# Shaping a Minibinder Against Ribosomal Protein bS20

A histidine stood out at the binding site, an aromatic ring beside a pair of loop leucines on a surface otherwise crowded with arginine and lysine. It belonged to the target, bS20, a protein of the bacterial small ribosomal subunit. All structures and binding effects described here came from computation rather than measurement.

Target sequence: MAMHKSAKTRIRRNARRNVLNTARRSGTRTAIKKVDEAVKAGDYAAAMEALKNAQPEIQRSAGKGLLHKRTASRKISRLSARVKTLKK

Starting binder, 94 residues: SSELLKILLAGGKILIDKSAAKLVELYKNGASLKEVEKAAKKLSHEVANIAEDVADILIKVPGLEDIADEFVDDFMDALQNEFLNVLDDIKEDQ

The two are predicted to dock like this:
């Protein structure tokens, strides 16, 4: 690869990708925050609904491009455990 | 960001760069774009597992859970960016 031009092109590509990655991570973080807020409120029904909405967001974020599914599974498992502390 | 996070990401960059170099070498040795794409998926999985193993260690230490999560997120973005750059360079070379 042409090292000098490849580095400049790489910087431009990364800047574009980082805008998209920031938006994706913000959406995922927002979905997780809604679950945690419902858990703090002690509202199991709201926490379960928020978790239902968060799961596809987390999985879709991990599944794009070359991303690793293990990260999504870990995040969902930890979130599910927090919700289950409210179980009626 | 913390100094620990900076150290982890510096080590992560070395690993990512070495892994991306393997993909470039595969292409230089005659692999097709499709063959490099398949190798990139496999190698990114293997490299990402290393980052997750580091995160599993960090989350066991009180106070490091946020650093572990931030490291994994930043590492995965950097890994994806670098591997996609290699694939894009190959597409432009053809």
């Amino acid at each position: 690869m042409a090292m000098h031009k490849s580095a400049k092109t790489r910087i431009r590509r990364n800047a574009r990708r980082n805008v998209l990655n920031t938006a994706r991570r913000s959406g995922t973080r927002t979905a997780i925050k809604k679950v945690d807020e419902a858990v703090k409120a002690g509202d199991y029904a709201a926490a379960m609904e928020a978790l239902k909405n968060a799961q596809p967001e987390i999985q879709r974020s991990a599944g794009k491009g070359l991303l690793h599914k293990r990260t999504a599974s870990r995040k969902i498992s930890r979130l599910s455990a927090r919700v289950k502390t409210l179980k009626k | 960001s913390s100094e620990l996070l900076k150290i982890l990401l510096a080590g992560g960059k070395i690993l990512i760069d070495k892994s991306a170099a393997k993909l470039v070498e595969l292409y230089k040795n005659g692999a097709s774009l499709k063959e490099v794409e398949k190798a990139a998926k496999k190698l990114s999985h293997e490299v990402a597992n290393i980052a997750e193993d580091v995160a599993d260690i960090l989350i066991k230490v009180p106070g490091l859970e946020d650093i572990a999560d931030e490291f994994v997120d930043d590492f995965m973005d950097a890994l994806q960016n670098e591997f996609l750059n290699v694939l894009d360079d190959i597409k432009e070379d053809q």

The binder's second helix met that histidine, H68, and the target helix bearing R70 and R74. Its third helix ran past target L66 and L67 and along the stretch from R10 to R25. In each round, a script mutated the best design so far, the incumbent.

## Round 1: E82D and D89Y

With E82D and D89Y, predicted recognition of the target deteriorated. Binder E82 and D89, on the third helix, had formed salt bridges to target R10 and R13, respectively. Shortening one acid and neutralizing the other may have weakened those pairings, but the variant could not be placed reliably.

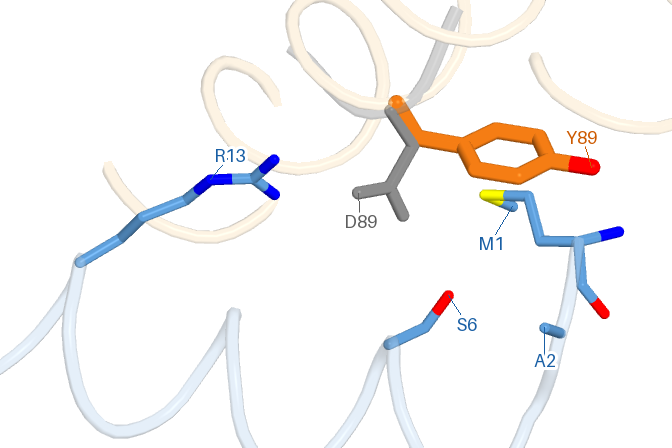
D89Y overlaid on the earlier pose near target M1, A2, S6 and R13, with the old side chain gray, the new one orange and target residues blue. Only one of the repeated predictions is pictured each time, with dashes for its possible hydrogen bonds; only those that persist from model to model count as bonds in the text.

## Round 2: N85D and E92D

The N85D and E92D variant was predicted to be a weaker binder than the incumbent. On the third helix, binder N85 had rested against target R10 and hydrogen-bonded to N14 and R17, while E92 paired with target R13. Aspartate lacks asparagine's donor group and glutamate's reach, though an uncertain pose left both explanations tentative.

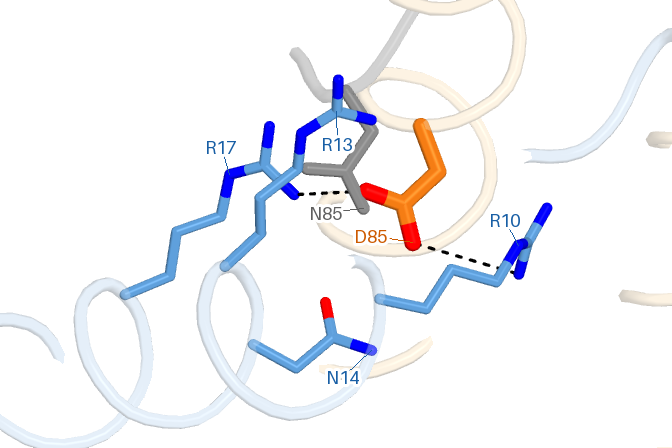
N85D among target R10, R13, N14 and R17.

## Round 3: A48Y and N85D

For this binder, A48Y with N85D greatly hindered predicted binding. Binder A48, on the second helix, had tucked against target H68, where a tyrosine might not fit. No dependable pose emerged to confirm crowding, and N85D may have shared the cost.

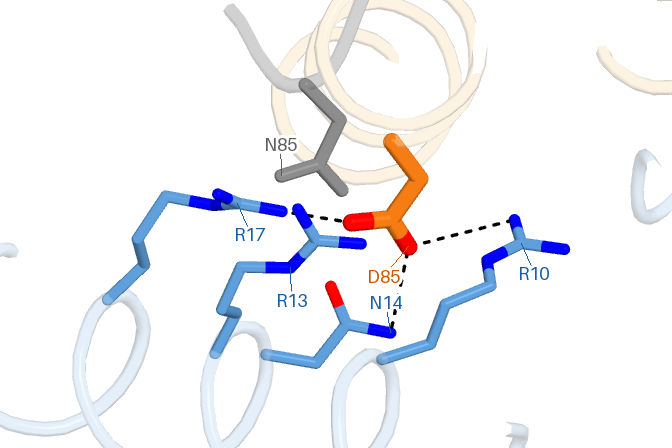
N85D beside target R10, R13, N14 and R17.

## Round 4: E52Q and N85T

The computed verdict on E52Q and N85T was a probable loss in affinity. On the second helix, binder E52 had touched target R70, hydrogen-bonded to T71 and formed a salt bridge with R74; neutral Q52 merely leaned on R74. Binder D53 and D56 switched from target R70 to R74, and binder D69 lost its bridge. Since T85 preserved the asparagine's contacts, the missing charge seemed the likelier cause.

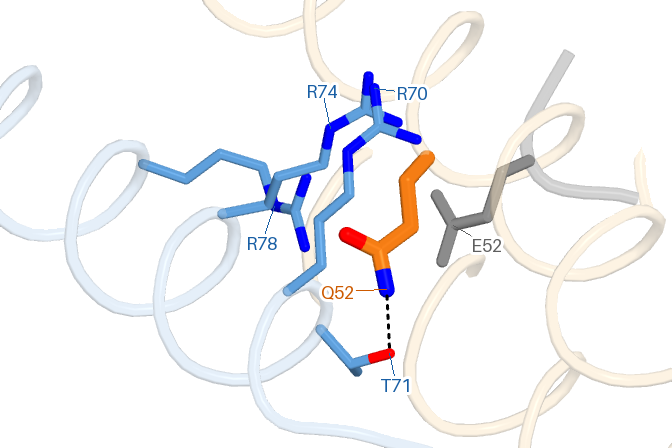
E52Q with target R70, T71, R74 and R78.

## Round 5: E82D and L84M

With E82D and L84M, modelled recognition continued essentially unaltered, and the incumbent stayed. Binder D82 fell out of contact with target R10, while position 84, also on the third helix, traded target R17 and L66 for N21. Other contacts faded, but new links from binder D77 and Q80 to target R29 and R25 may have compensated.

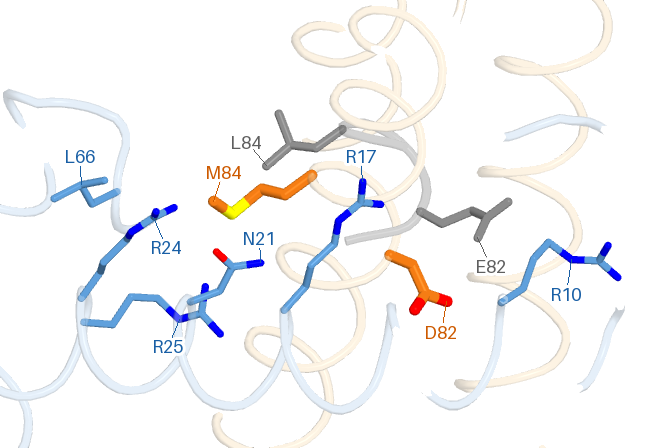
L84M and E82D with target R10, R17, N21 and L66.

## Round 6: L33F and N85D

Built from the incumbent, the L33F and N85D variant was the weaker binder in the prediction. Binder position 33, on the second helix, made no lasting target contact in either form. D85 gained salt bridges to target R10 and R17 but lost the hydrogen bond to N14, suggesting that added charge need not repay the loss of a fitted amide.

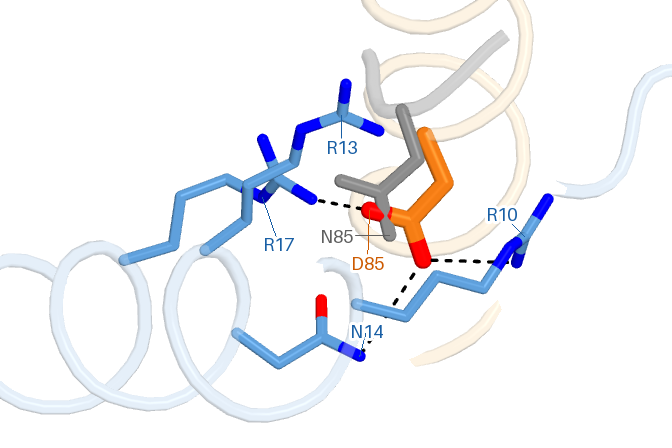
N85D facing target R10, R13, N14 and R17.

## Round 7: N85D and D89Y

Together, N85D and D89Y hindered computed binding. Binder D85 paired with target R17 and touched M3, but lost R10 and N14. Y89 lay against target H4, giving up the salt bridge to R13. Packing near the target's amino terminus was apparently a poor exchange for polar contacts on its helix.

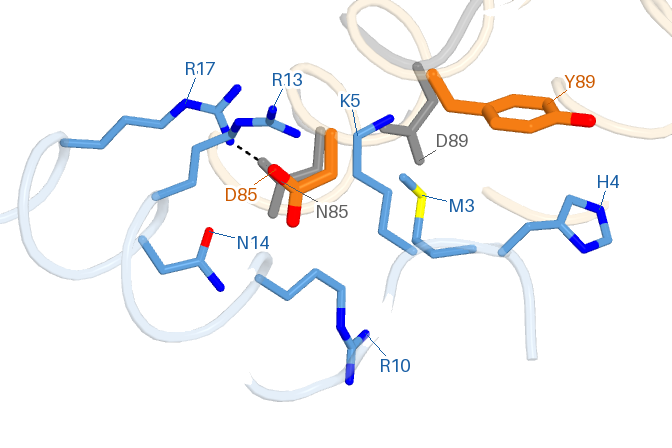
N85D and D89Y with target M3, H4, R13, N14 and R17.

## Round 8: H45L and E52S

The prediction for H45L and E52S read as a large loss in affinity. Binder H45, on the second helix, had packed against and hydrogen-bonded to target H68. Leucine's side chain cannot form hydrogen bonds, and serine lacks the length and charge that E52 offered target R74. The pose was too uncertain to show which mattered more.

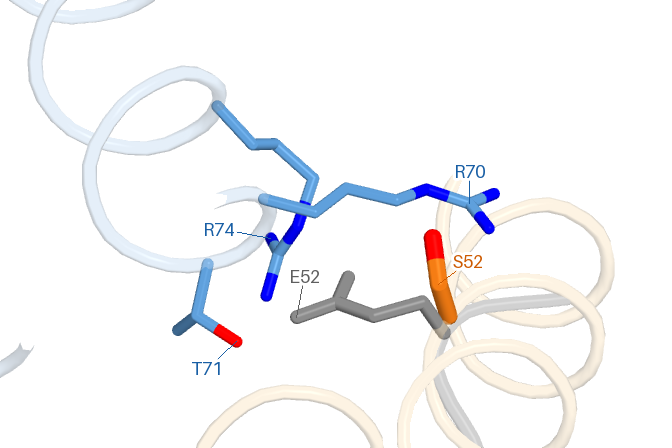
E52S overlaid on the earlier pose beside target R70, T71 and R74.

## Round 9: D56E and M76F

Once D56E and M76F were made, predicted recognition deteriorated sharply. Binder D56, on the second helix, had paired with target R70, and M76, on the third, had rested on target L67. Both mutations preserved broad chemical character, so altered shape was a plausible cause, but no trustworthy pose supported an explanation.

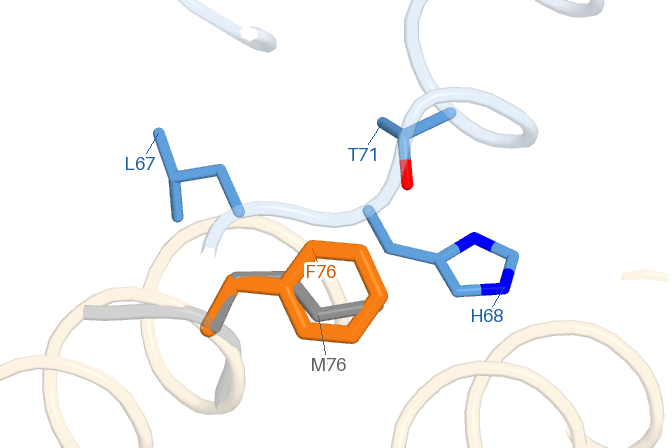
M76F overlaid on the earlier pose near target L67, H68 and T71.

## Round 10: V61I and A78N

The V61I and A78N variant was predicted to be the stronger binder and became the incumbent. Neither binder position, 61 in a loop or 78 on the third helix, held a steady target contact before or after. Binder L84 ceased to touch target L66. The contacts did not explain the gain.

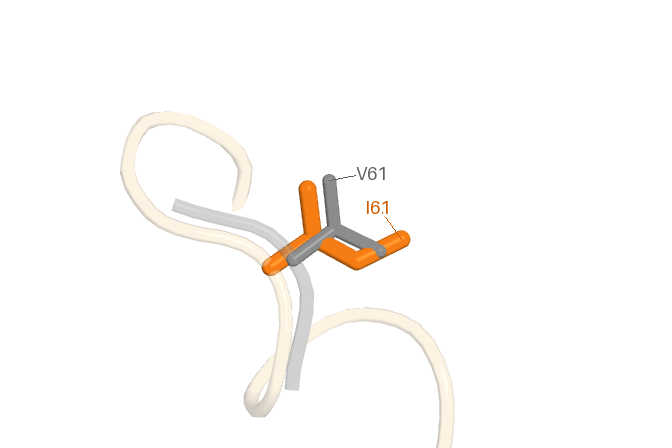
V61I, with the old binder overlaid on the new pose and no target residue close enough to draw.

## Round 11: A51G and L87I

For the new incumbent, A51G with L87I hindered modelled binding. These binder positions, on the second and third helices, had no persistent target contact in either design. Binder N85 even gained a backbone hydrogen bond to target R13, leaving the loss unexplained by the interface.

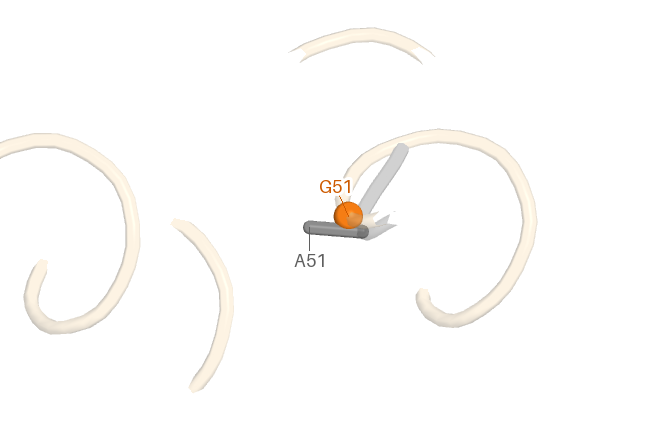
A51G, with the old binder overlaid on the new pose and no target residue within drawing range.

## Round 12: I59E and N85D

The computed verdict on I59E and N85D was a steep loss in affinity. Binder I59, on the second helix, had packed against target R78, and glutamate added a salt bridge there. D85 retained target R10 and N14 while pairing with R13 and R17. These favorable-looking contacts did not account for the result; the cost of stripping water from new charges was one possibility.

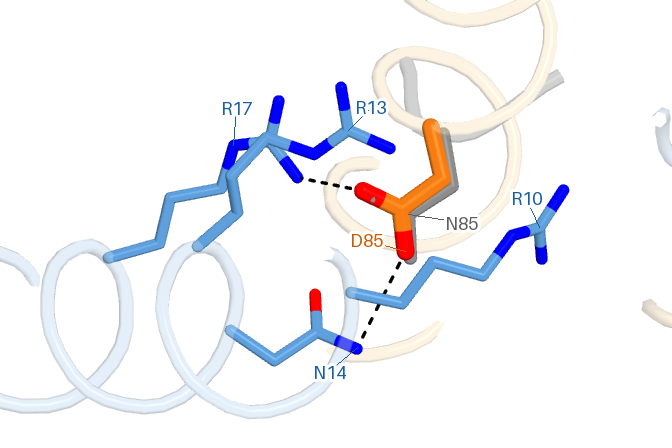
N85D amid target R10, R13, N14 and R17.

## Round 13: V72A and M76Y

With V72A and M76Y, predicted recognition improved greatly, and both third-helix mutations were carried forward. Where binder M76 had touched only target L67, Y76 spread across L66, L67 and H68. Binder A72 settled against target T71, a contact valine had lacked.

Elsewhere, binder E52 reached target H68, and E65 and D66 engaged target R78, while binder D74 and D77 lost bridges to target R25 and R24. The broad ring plausibly suited the loop, with the smaller neighbor allowing a closer approach, but neither mutation was tested alone.

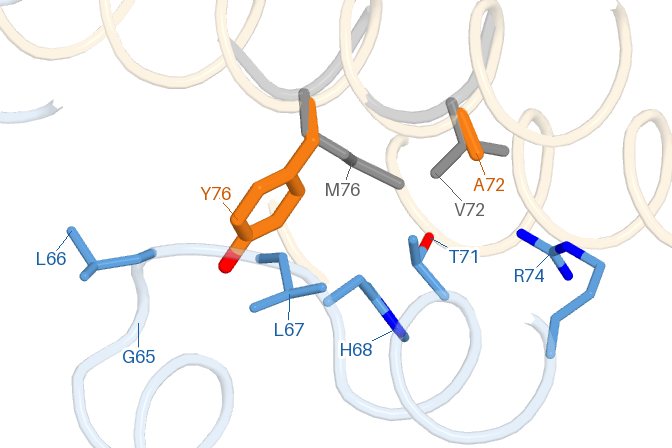
M76Y and V72A near target L66, L67, H68 and T71, with the old binder overlaid on the new pose.

## Round 14: Y76N and E92D

The Y76N and E92D variant, built from that incumbent, was the weaker binder by computation. Binder N76 only grazed target H68 and T71, and binder A72 lost its packing. D92 kept the glutamate's bridges to target K5 and R13, which pointed toward the missing ring as the likelier cause.

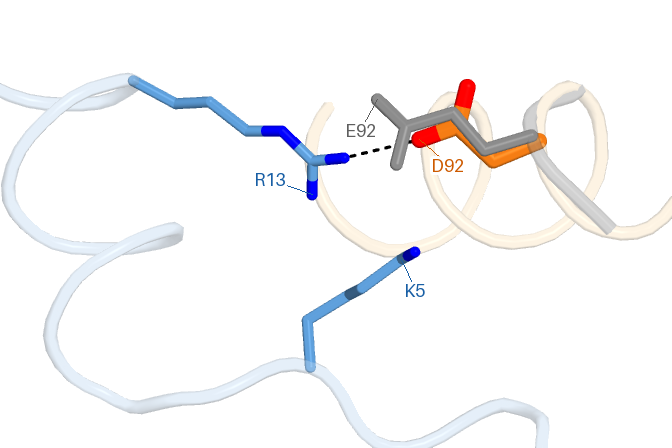
E92D with target K5 and R13.

## Round 15: E82D and D89E

For this binder, E82D with D89E was roughly binding-neutral in the model and was not retained. Binder D82 again let go of target R10. E89 held R10 but surrendered target K5 and R13, and binder V24 and Y27 left target M3. This end of the interface appeared to tolerate some rearrangement when charges were conserved.

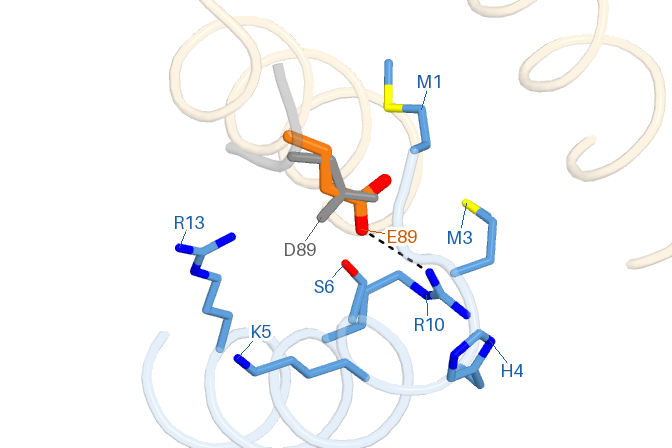
D89E near target M3, K5, R10 and R13.

## Round 16: E52S and D69Q

The prediction for E52S and D69Q indicated a large loss in affinity. Binder E52 had engaged target H68, R70, T71 and R74, while D69, on the third helix, had bridged to target R74 and R78. Removing both charges probably deprived that basic helix of partners, although no reliable pose was found.

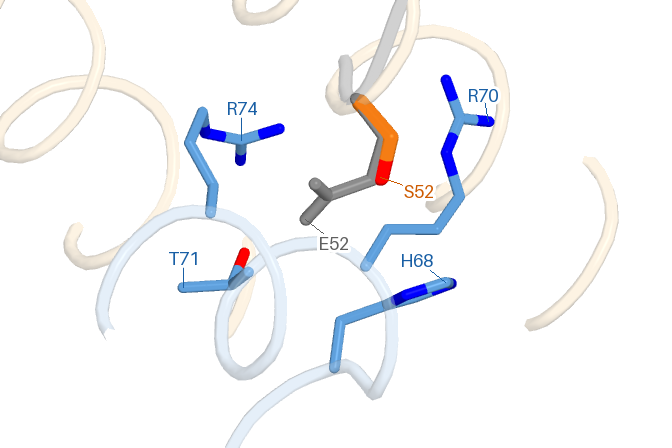
E52S overlaid on the earlier pose among target H68, R70, T71 and R74.

## Round 17: A51G and D88E

With A51G and D88E, predicted recognition improved, and the variant became the incumbent. On the third helix, binder D88 had paired only with target R17; the longer E88 kept that bridge and also packed and paired with R13. G51 made no steady target contact, but neighboring E52 gained a backbone hydrogen bond to target R74. Extra reach, a backbone adjustment or both could have helped.

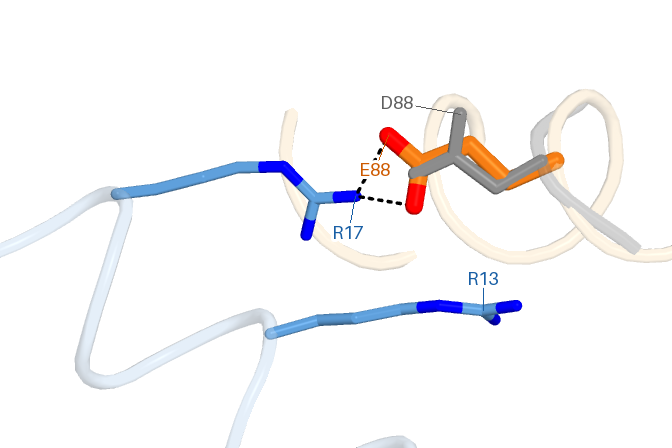
D88E with target R13 and R17.

## The design carrying A51G, V61I, V72A, M76Y, A78N and D88E

This last incumbent was the best overall, with a confidently modelled interface and far better predicted binding than the starting design.

Final sequence: SSELLKILLAGGKILIDKSAAKLVELYKNGASLKEVEKAAKKLSHEVANIGEDVADILIKIPGLEDIADEFADDFYDNLQNEFLNVLEDIKEDQ

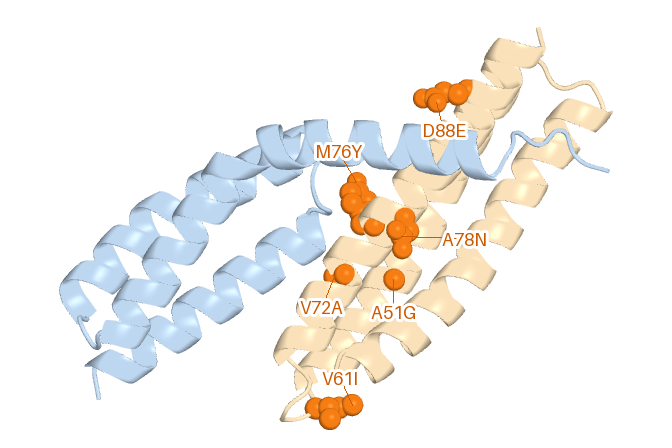
The whole final complex, with the target pale blue, the binder pale orange and side chains that differ from the start as orange spheres.

## What bS20 wanted from a binder

The predictions favored an aromatic contact flanked by acids. Tyrosine at binder position 76, accompanied by a small alanine at 72, covered the target's L66 to H68 loop. On one side, binder E52, D53, D56, D66 and D73 met the basic helix running from target R70 to R78. On the other, binder E88, D89 and E92 gathered around target R13, while neutral N85 hydrogen-bonded to target N14 and R17. Binder position 82 seemed more forgiving.

The predictions discouraged neutralizing binder E52 or introducing aspartate at 85 or tyrosine at 89: every variant that did so fared worse, though always alongside another mutation. Single pairings also cautioned against bulk at 48 and against asparagine or phenylalanine at 76. Even on so basic a target, extra negative charge was no guarantee of better predicted binding; the favored designs combined well-placed acids with a neutral hydrogen-bonding side chain and close packing on the loop.